The target is a bacterial CoA-binding protein from a candidate phylum, or possibly one domain of it. The site combines a helical patch, a short strand and neighbouring loops, where hydrophobic side chains lie among acidic ones.

Target sequence: MKIALFGASPRPDSLALKIQNHTISWNQTFLPINPKYEEIDGIKTYPDLTSLPEMPDLVVFMTNPQISLTLLDQVATKKVKKVWFQPGSFDDSVISKAETLGLKINTTHCILVAPQNLVEEFVNKD

Starting nanobody sequence: DVQLQESGGGLVQAGGSLRLSCAASGSPVSDLWIGWWRQAPGKEREFVARIKDPNNTKLADSVKGRFTISIDSAENTLALQMNRLKPEDTAVYYCFAQQTRLYWGQGTQVTVSS

This is the structural model for those sequences.
């Protein structure tokens, strides 16, 4: 499973860095996205979704809702179908746009506490 | 596909040294973001060190000044020299390589006794 993260961060106490370490512990490919950084803890970081070397299976949002709303255009353009919103990354406008774009979304679970098989089912379900 | 095999783990007294090795196949190490992560019991994996070339290395703050990372392009291997080991360094050490995806070795156990 290939997981991309909008809002990746190198800060030691950040939830974004915890998500990176958590998904790496699943032996998954992690693709951090933040134009501010070239690498985060030795993992190559990308400025946007279009610069990824492969299509992700899942896009996770750790951005504020205003930024999340704008970034959904990249998700639609790259034809990624599965989106996972972390708490605080969405509002009603973000949800409406994601649904209008035909995306399958999670708004109910934090990836740090969700069982790995629940995330895998979400990604693999058509 | 890239394959990675770690060696050199073992039991060592606090203050001692170990040298870990990672043999790579399927790609030259010079084409890889390659390094080490570790996982202590009950914890998630954490970054230790990575190398792109001899002049482009990064170490985690917790090991900086004690650990050294290096590559041998002729042998296609990665090494981690670990000095002044502490009990907190006890973990399974994983070699990783990043190309289009992450590749992991099976890990080698390092145990530091007090």
């Amino acid at each position: 499973m290939k997981i991309a993260l909008f809002g990746a961060s190198p800060r030691p106490d950040s939830l974004a860095l915890k998500i990176q370490n958590h998904t790496i512990s699943w032996n998954q490919t992690f693709l951090p996205i933040n134009p501010k950084y070239e690498e985060i803890d030795g993992i190559k970081t990308y400025p946007d979704l279009t610069s990824l070397p492969e299509m992700p299976d899942l896009v996770v949002f750790m951005t504020n809702p205003q930024i999340s709303l704008t970034l959904l255009d990249q998700v639609a353009t790259k034809k990624v179908k599965k989106v996972w919103f972390q708490p605080g990354s969405f509002d009603d406008s973000v949800i409406s746009k994601a649904e209008t774009l035909g995306l399958k979304i999670n708004t109910t679970h934090c990836i740090l506490v969700a069982p790995q098989n629940l995330v895998e089912e979400f990604v693999n379900k058509d | 596909d890239v394959q990675l095999q770690e060696s050199g783990g073992g039991l060592v007294q606090a203050g001692g040294s170990l040298r870990l090795s990672c043999a790579a196949s399927g790609s030259p190490v010079s084409d890889l973001w390659i390094g080490w992560w570790r996982q202590a019991p009950g914890k998630e994996r954490e970054f230790v060190a990575r190398i792109k070339d001899p002049n482009n290395t990064k170490l985690a703050d917790s090991v900086k000044g004690r650990f050294t990372i290096s590559i041998d392009s002729a042998e296609n291997t990665l090494a981690l020299q670990m000095n002044r080991l502490k009990p907190e360094d006890t973990a399974v050490y994983y070699c990783f390589a990043q190309q289009t995806r992450l590749y992991w070795g099976q890990g080698t156990q390092v145990t530091v006794s007090s």

Residues are numbered sequentially along each chain, without an antibody numbering scheme. All structures and binding changes are computational predictions, not measurements. Initially, the binder's framework residues Trp37 and Trp104 lie against the target's Ile24, while its CDR loops reach Thr29 and the stretch from Glu39 to Lys44. Each variant is compared with the template, the best design so far. Mutated residues always belong to the binder, and their contact partners to the target.

The first variant, Q98L+R101K+L102I, alters CDR3, where Gln98 hydrogen-bonds to the backbone of the target's Lys44, Arg101 rests on Thr29 and Leu102 on Ile43. It is expected to be a weaker binder and is set aside. No reliable binding mode emerges, perhaps partly because a leucine side chain cannot donate a hydrogen bond.

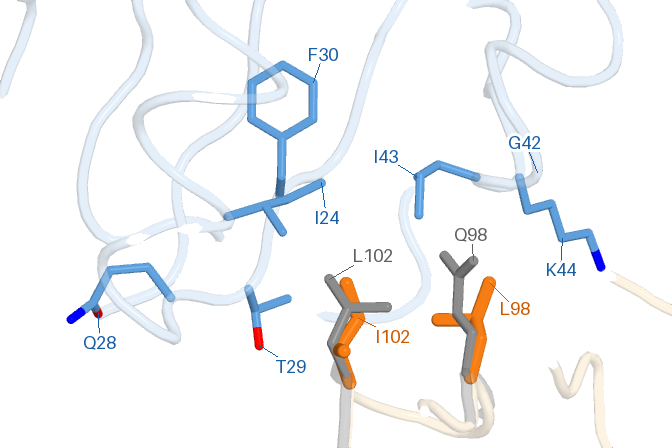
Q98L and L102I overlaid on the template's pose near the target's Ile43 and Lys44, with old side chains gray, new ones orange and target residues blue. In every panel, a dashed line is a polar contact in that particular model; the text goes by what most predictions agree on, which may be fewer bonds.

R101D+L102D places acids at the same contacts with Thr29 and Ile43. The pair is predicted to be harmful. The model cannot settle on an arrangement, and a charge against hydrophobic Ile43 is a plausible cause.

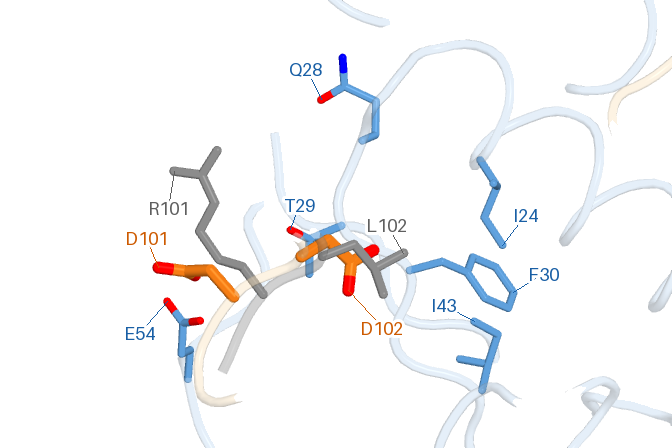
R101D and L102D superimposed on the template's pose, beside the target's Thr29 and Ile43.

D53N+K58R+T100D+R101P spans two loops. In CDR2, Asp53 has no lasting partner and Lys58 grazes Glu39 and Asp41; in CDR3, Thr100 brushes Pro53 and Glu54, and Arg101 meets Thr29. These mutations are predicted to destabilize the complex. Docking becomes uncertain, possibly because proline constrains the loop.

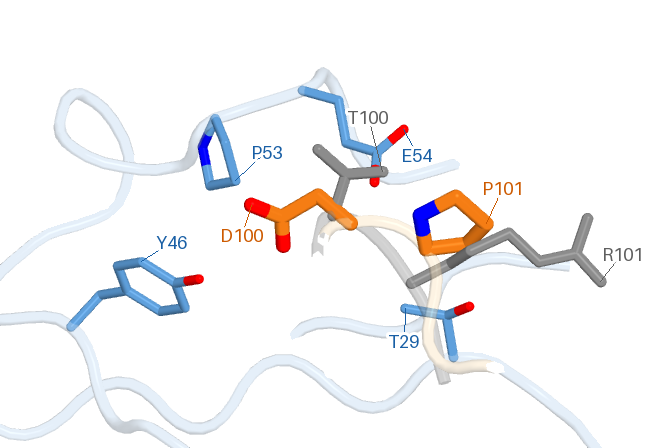
T100D and R101P with the target's Thr29, Pro53 and Glu54.

W33F+R50K+L102R replaces the CDR1 tryptophan lying on Glu39 and Lys44, the CDR2 arginine salt-bridged to Glu39, and the leucine on Ile43. A weaker binder is expected, with no dependable placement. A smaller ring, an altered salt bridge and a charge beside Ile43 could each contribute.

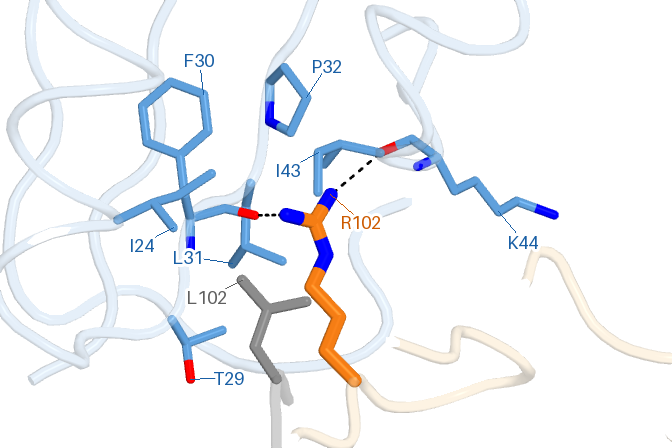
L102R near the target's Thr29 and Ile43.

R50K+Q98R+R101K+L102T changes the contacts with Glu39, Lys44, Thr29 and Ile43, respectively. This set is predicted to be harmful, so the starting design remains the template. The interface is unresolved; Arg98 might be repelled by the target's Lys44.

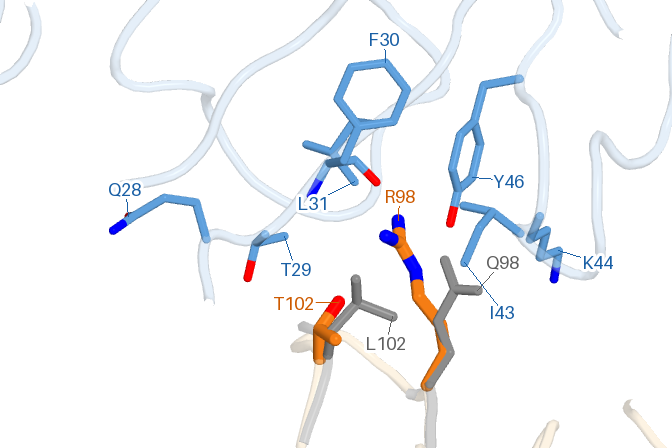
Q98R and L102T on the template's pose, with the target's Thr29, Ile43 and Lys44.

In F96Y+L102V, the original CDR3 residue Phe96 only skims Gly42 and Ile43, while Leu102 leans on Ile43. The variant is expected to be a stronger binder and becomes the template. Tyr96 now sits against Ile43, and Val102 rests on Thr29 with a backbone hydrogen bond to Glu54. The binder's Gln98 also gains a hydrogen bond to Tyr46. The shorter valine may let the loop reseat, although neither mutation is tested alone.

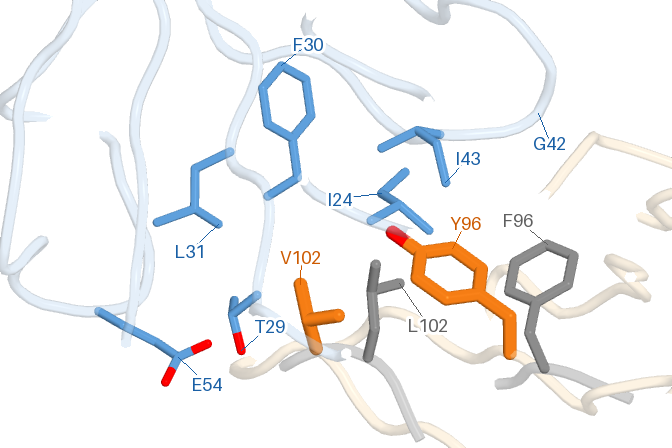
F96Y and L102V among the target's Thr29, Ile43 and Glu54.

Y96W+Q98E+R101K alters Tyr96 on Ile43, Gln98 with its bonds to Lys44 and Tyr46, and Arg101, which in this template forms a salt bridge with Glu54. It is predicted to destabilize the complex severely. No clear orientation survives. Tryptophan may be too bulky, and a glutamate side chain cannot donate to a backbone carbonyl.

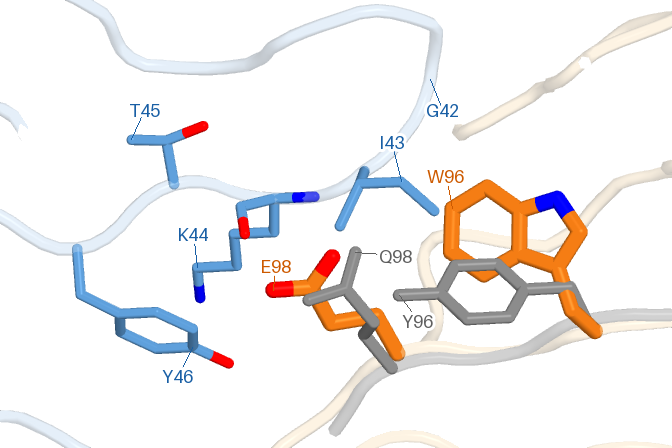
Y96W and Q98E laid over the template's pose, near the target's Ile43, Lys44 and Tyr46.

R50T+K58H+Y96M+R101S replaces the arginines paired with Glu39 and Glu54, the lysine grazing Glu39 and the tyrosine on Ile43. A much weaker binder is expected. Its position is poorly defined, plausibly because two salt-bridging groups and an aromatic ring disappear together.

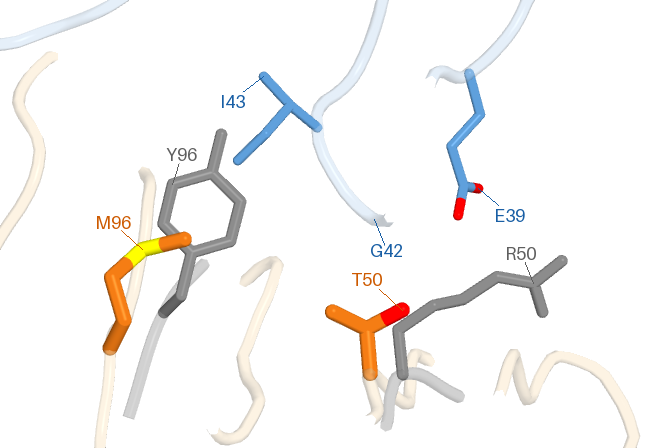
R50T and Y96M facing the target's Glu39, Gly42 and Ile43.

Y96W+T100Y enlarges the ring on Ile43 and the threonine at the edge of Pro53 and Glu54. These substitutions are predicted to be very harmful. The model finds no convincing fit, suggesting that at least one position lacks room.

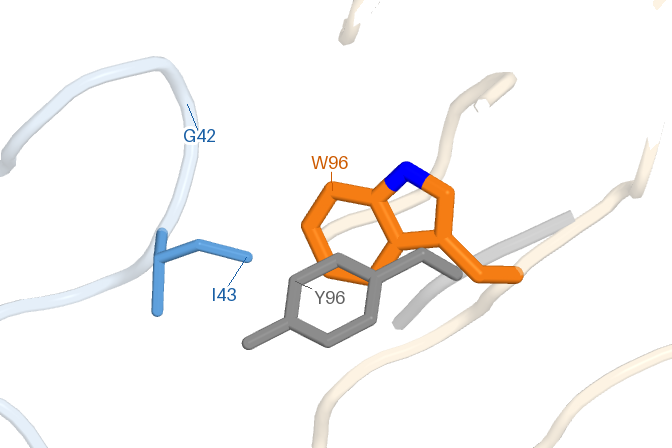
Y96W beside the target's Gly42 and Ile43.

T100S+R101A trims that peripheral threonine and removes the arginine paired with Glu54. The change is predicted to be harmless but brings no gain, and the template is kept. Ser100 and Ala101 make only glancing contact with the target. The salt bridge thus seems dispensable, perhaps because water competes for its charges.

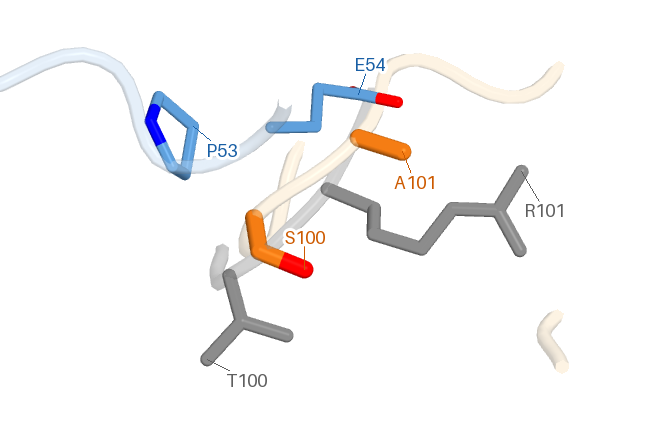
T100S and R101A next to the target's Pro53 and Glu54.

K52T+T100S+R101A+V102L repeats that pair and also changes CDR2's Lys52, which has no persistent contact, and Val102, which touches Thr29 and Glu54. The combination is predicted to stabilize the complex and is carried forward. Ser100 lies against Pro53 and hydrogen-bonds to Glu54, while Leu102 spans Thr29 and Ile43, with a backbone hydrogen bond to Thr29. The binder's Trp33 gains contact with Gly42, though its Gln98 loses Tyr46. Since the pair alone is neutral, the gain presumably needs Leu102 or Thr52, although the latter still has no steady partner.

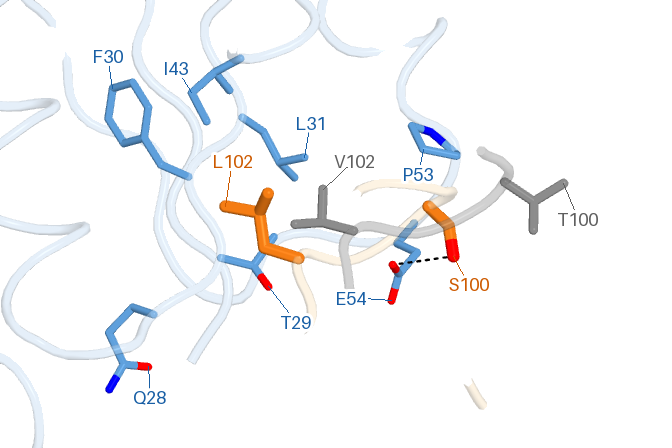
T100S and V102L with the target's Thr29, Ile43, Pro53 and Glu54.

W33F+R50K+L102K changes Trp33, which covers Glu39, Gly42 and Lys44 and hydrogen-bonds to the Gly42 backbone, along with Arg50 on Glu39 and Leu102 on Thr29 and Ile43. The result is expected to be a far weaker binder, without a trustworthy docking geometry. Phenylalanine lacks the indole NH, and lysine probably suits the hydrophobic contact poorly.

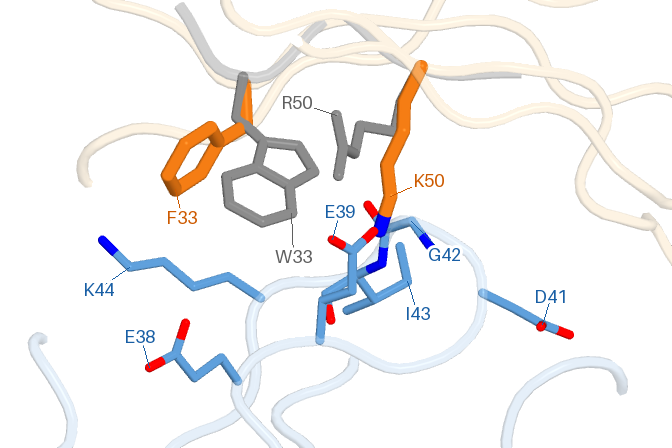
W33F and R50K overlaid on the template's pose, by the target's Glu39, Gly42 and Lys44.

R50N+Y96M+Q99P+S100K replaces the partners of Glu39, of Gly42 and Ile43, of Tyr46 (a faint contact), and of Pro53 and Glu54, in that order. Strong destabilization of the complex is predicted. The binding mode is indeterminate, and lost charge pairing, lost aromatic packing or a stiffened loop could be responsible.

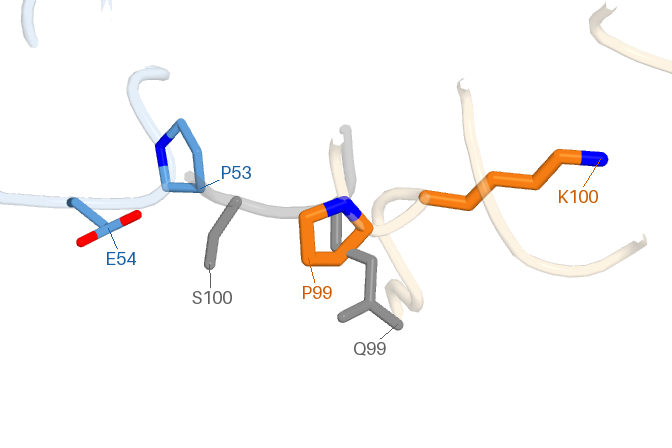
Q99P and S100K superimposed on the template's pose, near the target's Pro53 and Glu54.

W33L+R50V puts aliphatic side chains in place of the tryptophan over Glu39, Gly42 and Lys44 and the arginine paired with Glu39. This is predicted to be highly harmful. The nanobody has no well-defined position, probably because neither replacement offers a polar partner to this loop.

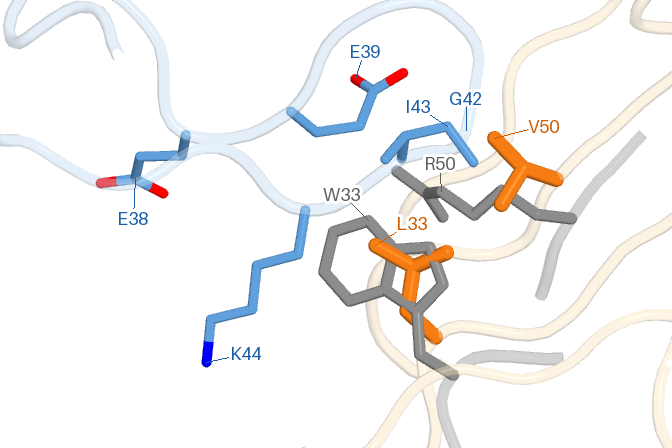
W33L and R50V opposite the target's Glu39, Gly42 and Lys44.

Q99G+S100D+L102V alters Gln99, which skims Tyr46, Ser100, which bonds to Glu54, and Leu102, which spans Thr29 and Ile43. The variant is expected to be a much stronger binder and becomes the template. Val102 rests on Thr29 and restores the backbone hydrogen bond to Glu54, and the binder's Gln98 regains Tyr46, while its framework Glu44 loses His22. Gly99 and Asp100 only brush the target, so the contacts do not explain the size of the gain. Glycine may allow a more favorable turn in CDR3.

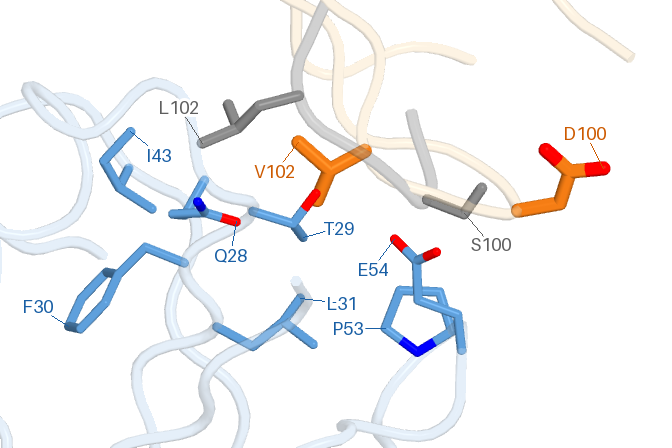
S100D and L102V with the target's Thr29, Ile43 and Glu54.

G99S+D100H exchanges those two residues, both lightly touching Pro53 and the aspartate also Glu54. It is predicted to destabilize the complex greatly. Ser99 and His100 keep the same faint contacts, which leaves the loss unexplained, though loop conformation may be involved.

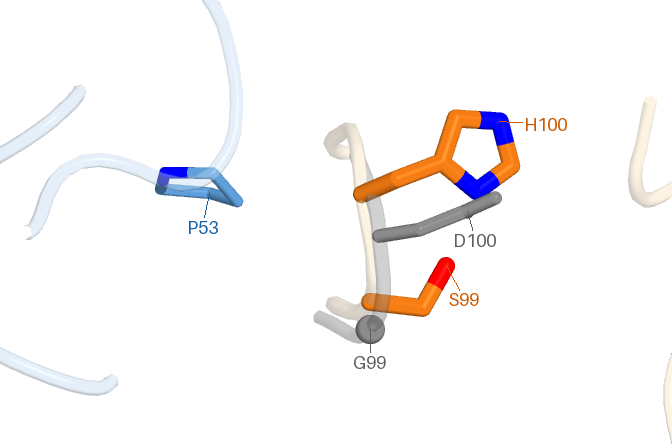
G99S and D100H near the target's Pro53.

Y96D+V102I changes the tyrosine on Ile43 and the valine that meets Thr29 and Glu54. A far weaker binder is expected, and no credible complex is modelled. Aspartate is probably a poor neighbour for Ile43, but isoleucine may share the responsibility.

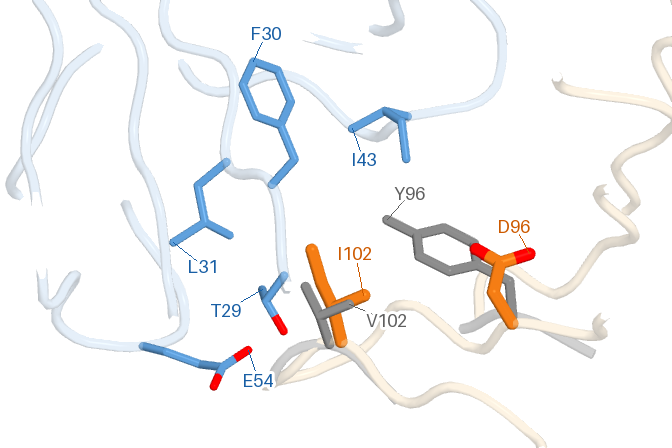
Y96D and V102I beside the target's Thr29, Ile43 and Glu54.

G99D+D100Y substitutes larger residues for the pair skirting Pro53 and Glu54. The mutations are predicted to be very harmful, and the template stands. The docking is again ambiguous, consistent with a turn that accommodates bulk poorly.

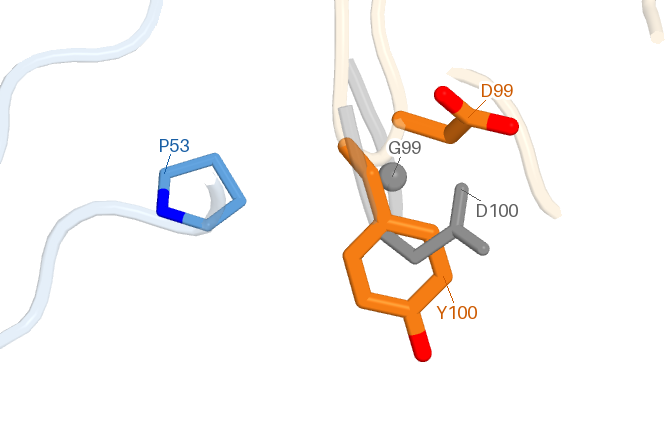
G99D and D100Y alongside the target's Pro53.

The best design overall carries K52T+F96Y+Q99G+T100D+R101A+L102V. It is expected to be a much stronger binder than the starting nanobody, and its interface is predicted with confidence.

Final sequence: DVQLQESGGGLVQAGGSLRLSCAASGSPVSDLWIGWWRQAPGKEREFVARITDPNNTKLADSVKGRFTISIDSAENTLALQMNRLKPEDTAVYYCYAQGDAVYWGQGTQVTVSS

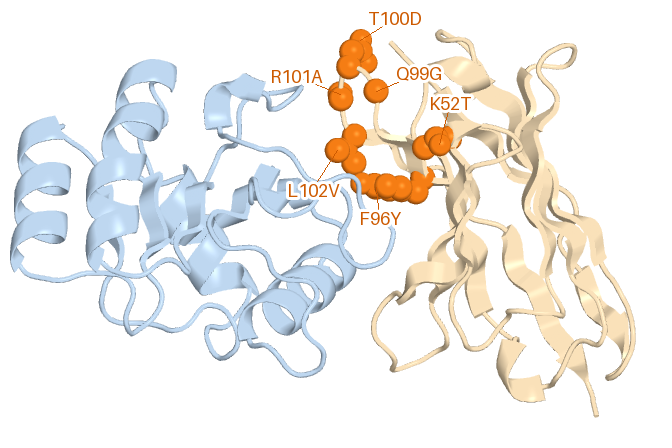
The final complex, with the target pale blue, the binder pale orange and side chains that differ from the start as orange spheres.

For this target, the predictions favor a binder that covers Ile24 and Ile43 with aromatic side chains, supplied here by Trp37, Tyr96 and Trp104. The binder's Trp33 and Phe47 pack along the loop around the target's Gly42, its Arg50 pairs with Glu39, and its Gln98 hydrogen-bonds to the Lys44 backbone and Tyr46. Binder position 102 suits valine or leucine against the target's Thr29, with valine in the best design. Glycine at 99 followed by aspartate is the favored combination despite little direct contact, and position 101 can do without its arginine.

The predictions disfavor variants that replace the binder's Trp33, Arg50 or Gln98, put charge at 102, place tryptophan, methionine or aspartate at 96, or add large side chains at 100. Because every variant combines mutations, these preferences for individual positions remain inferences.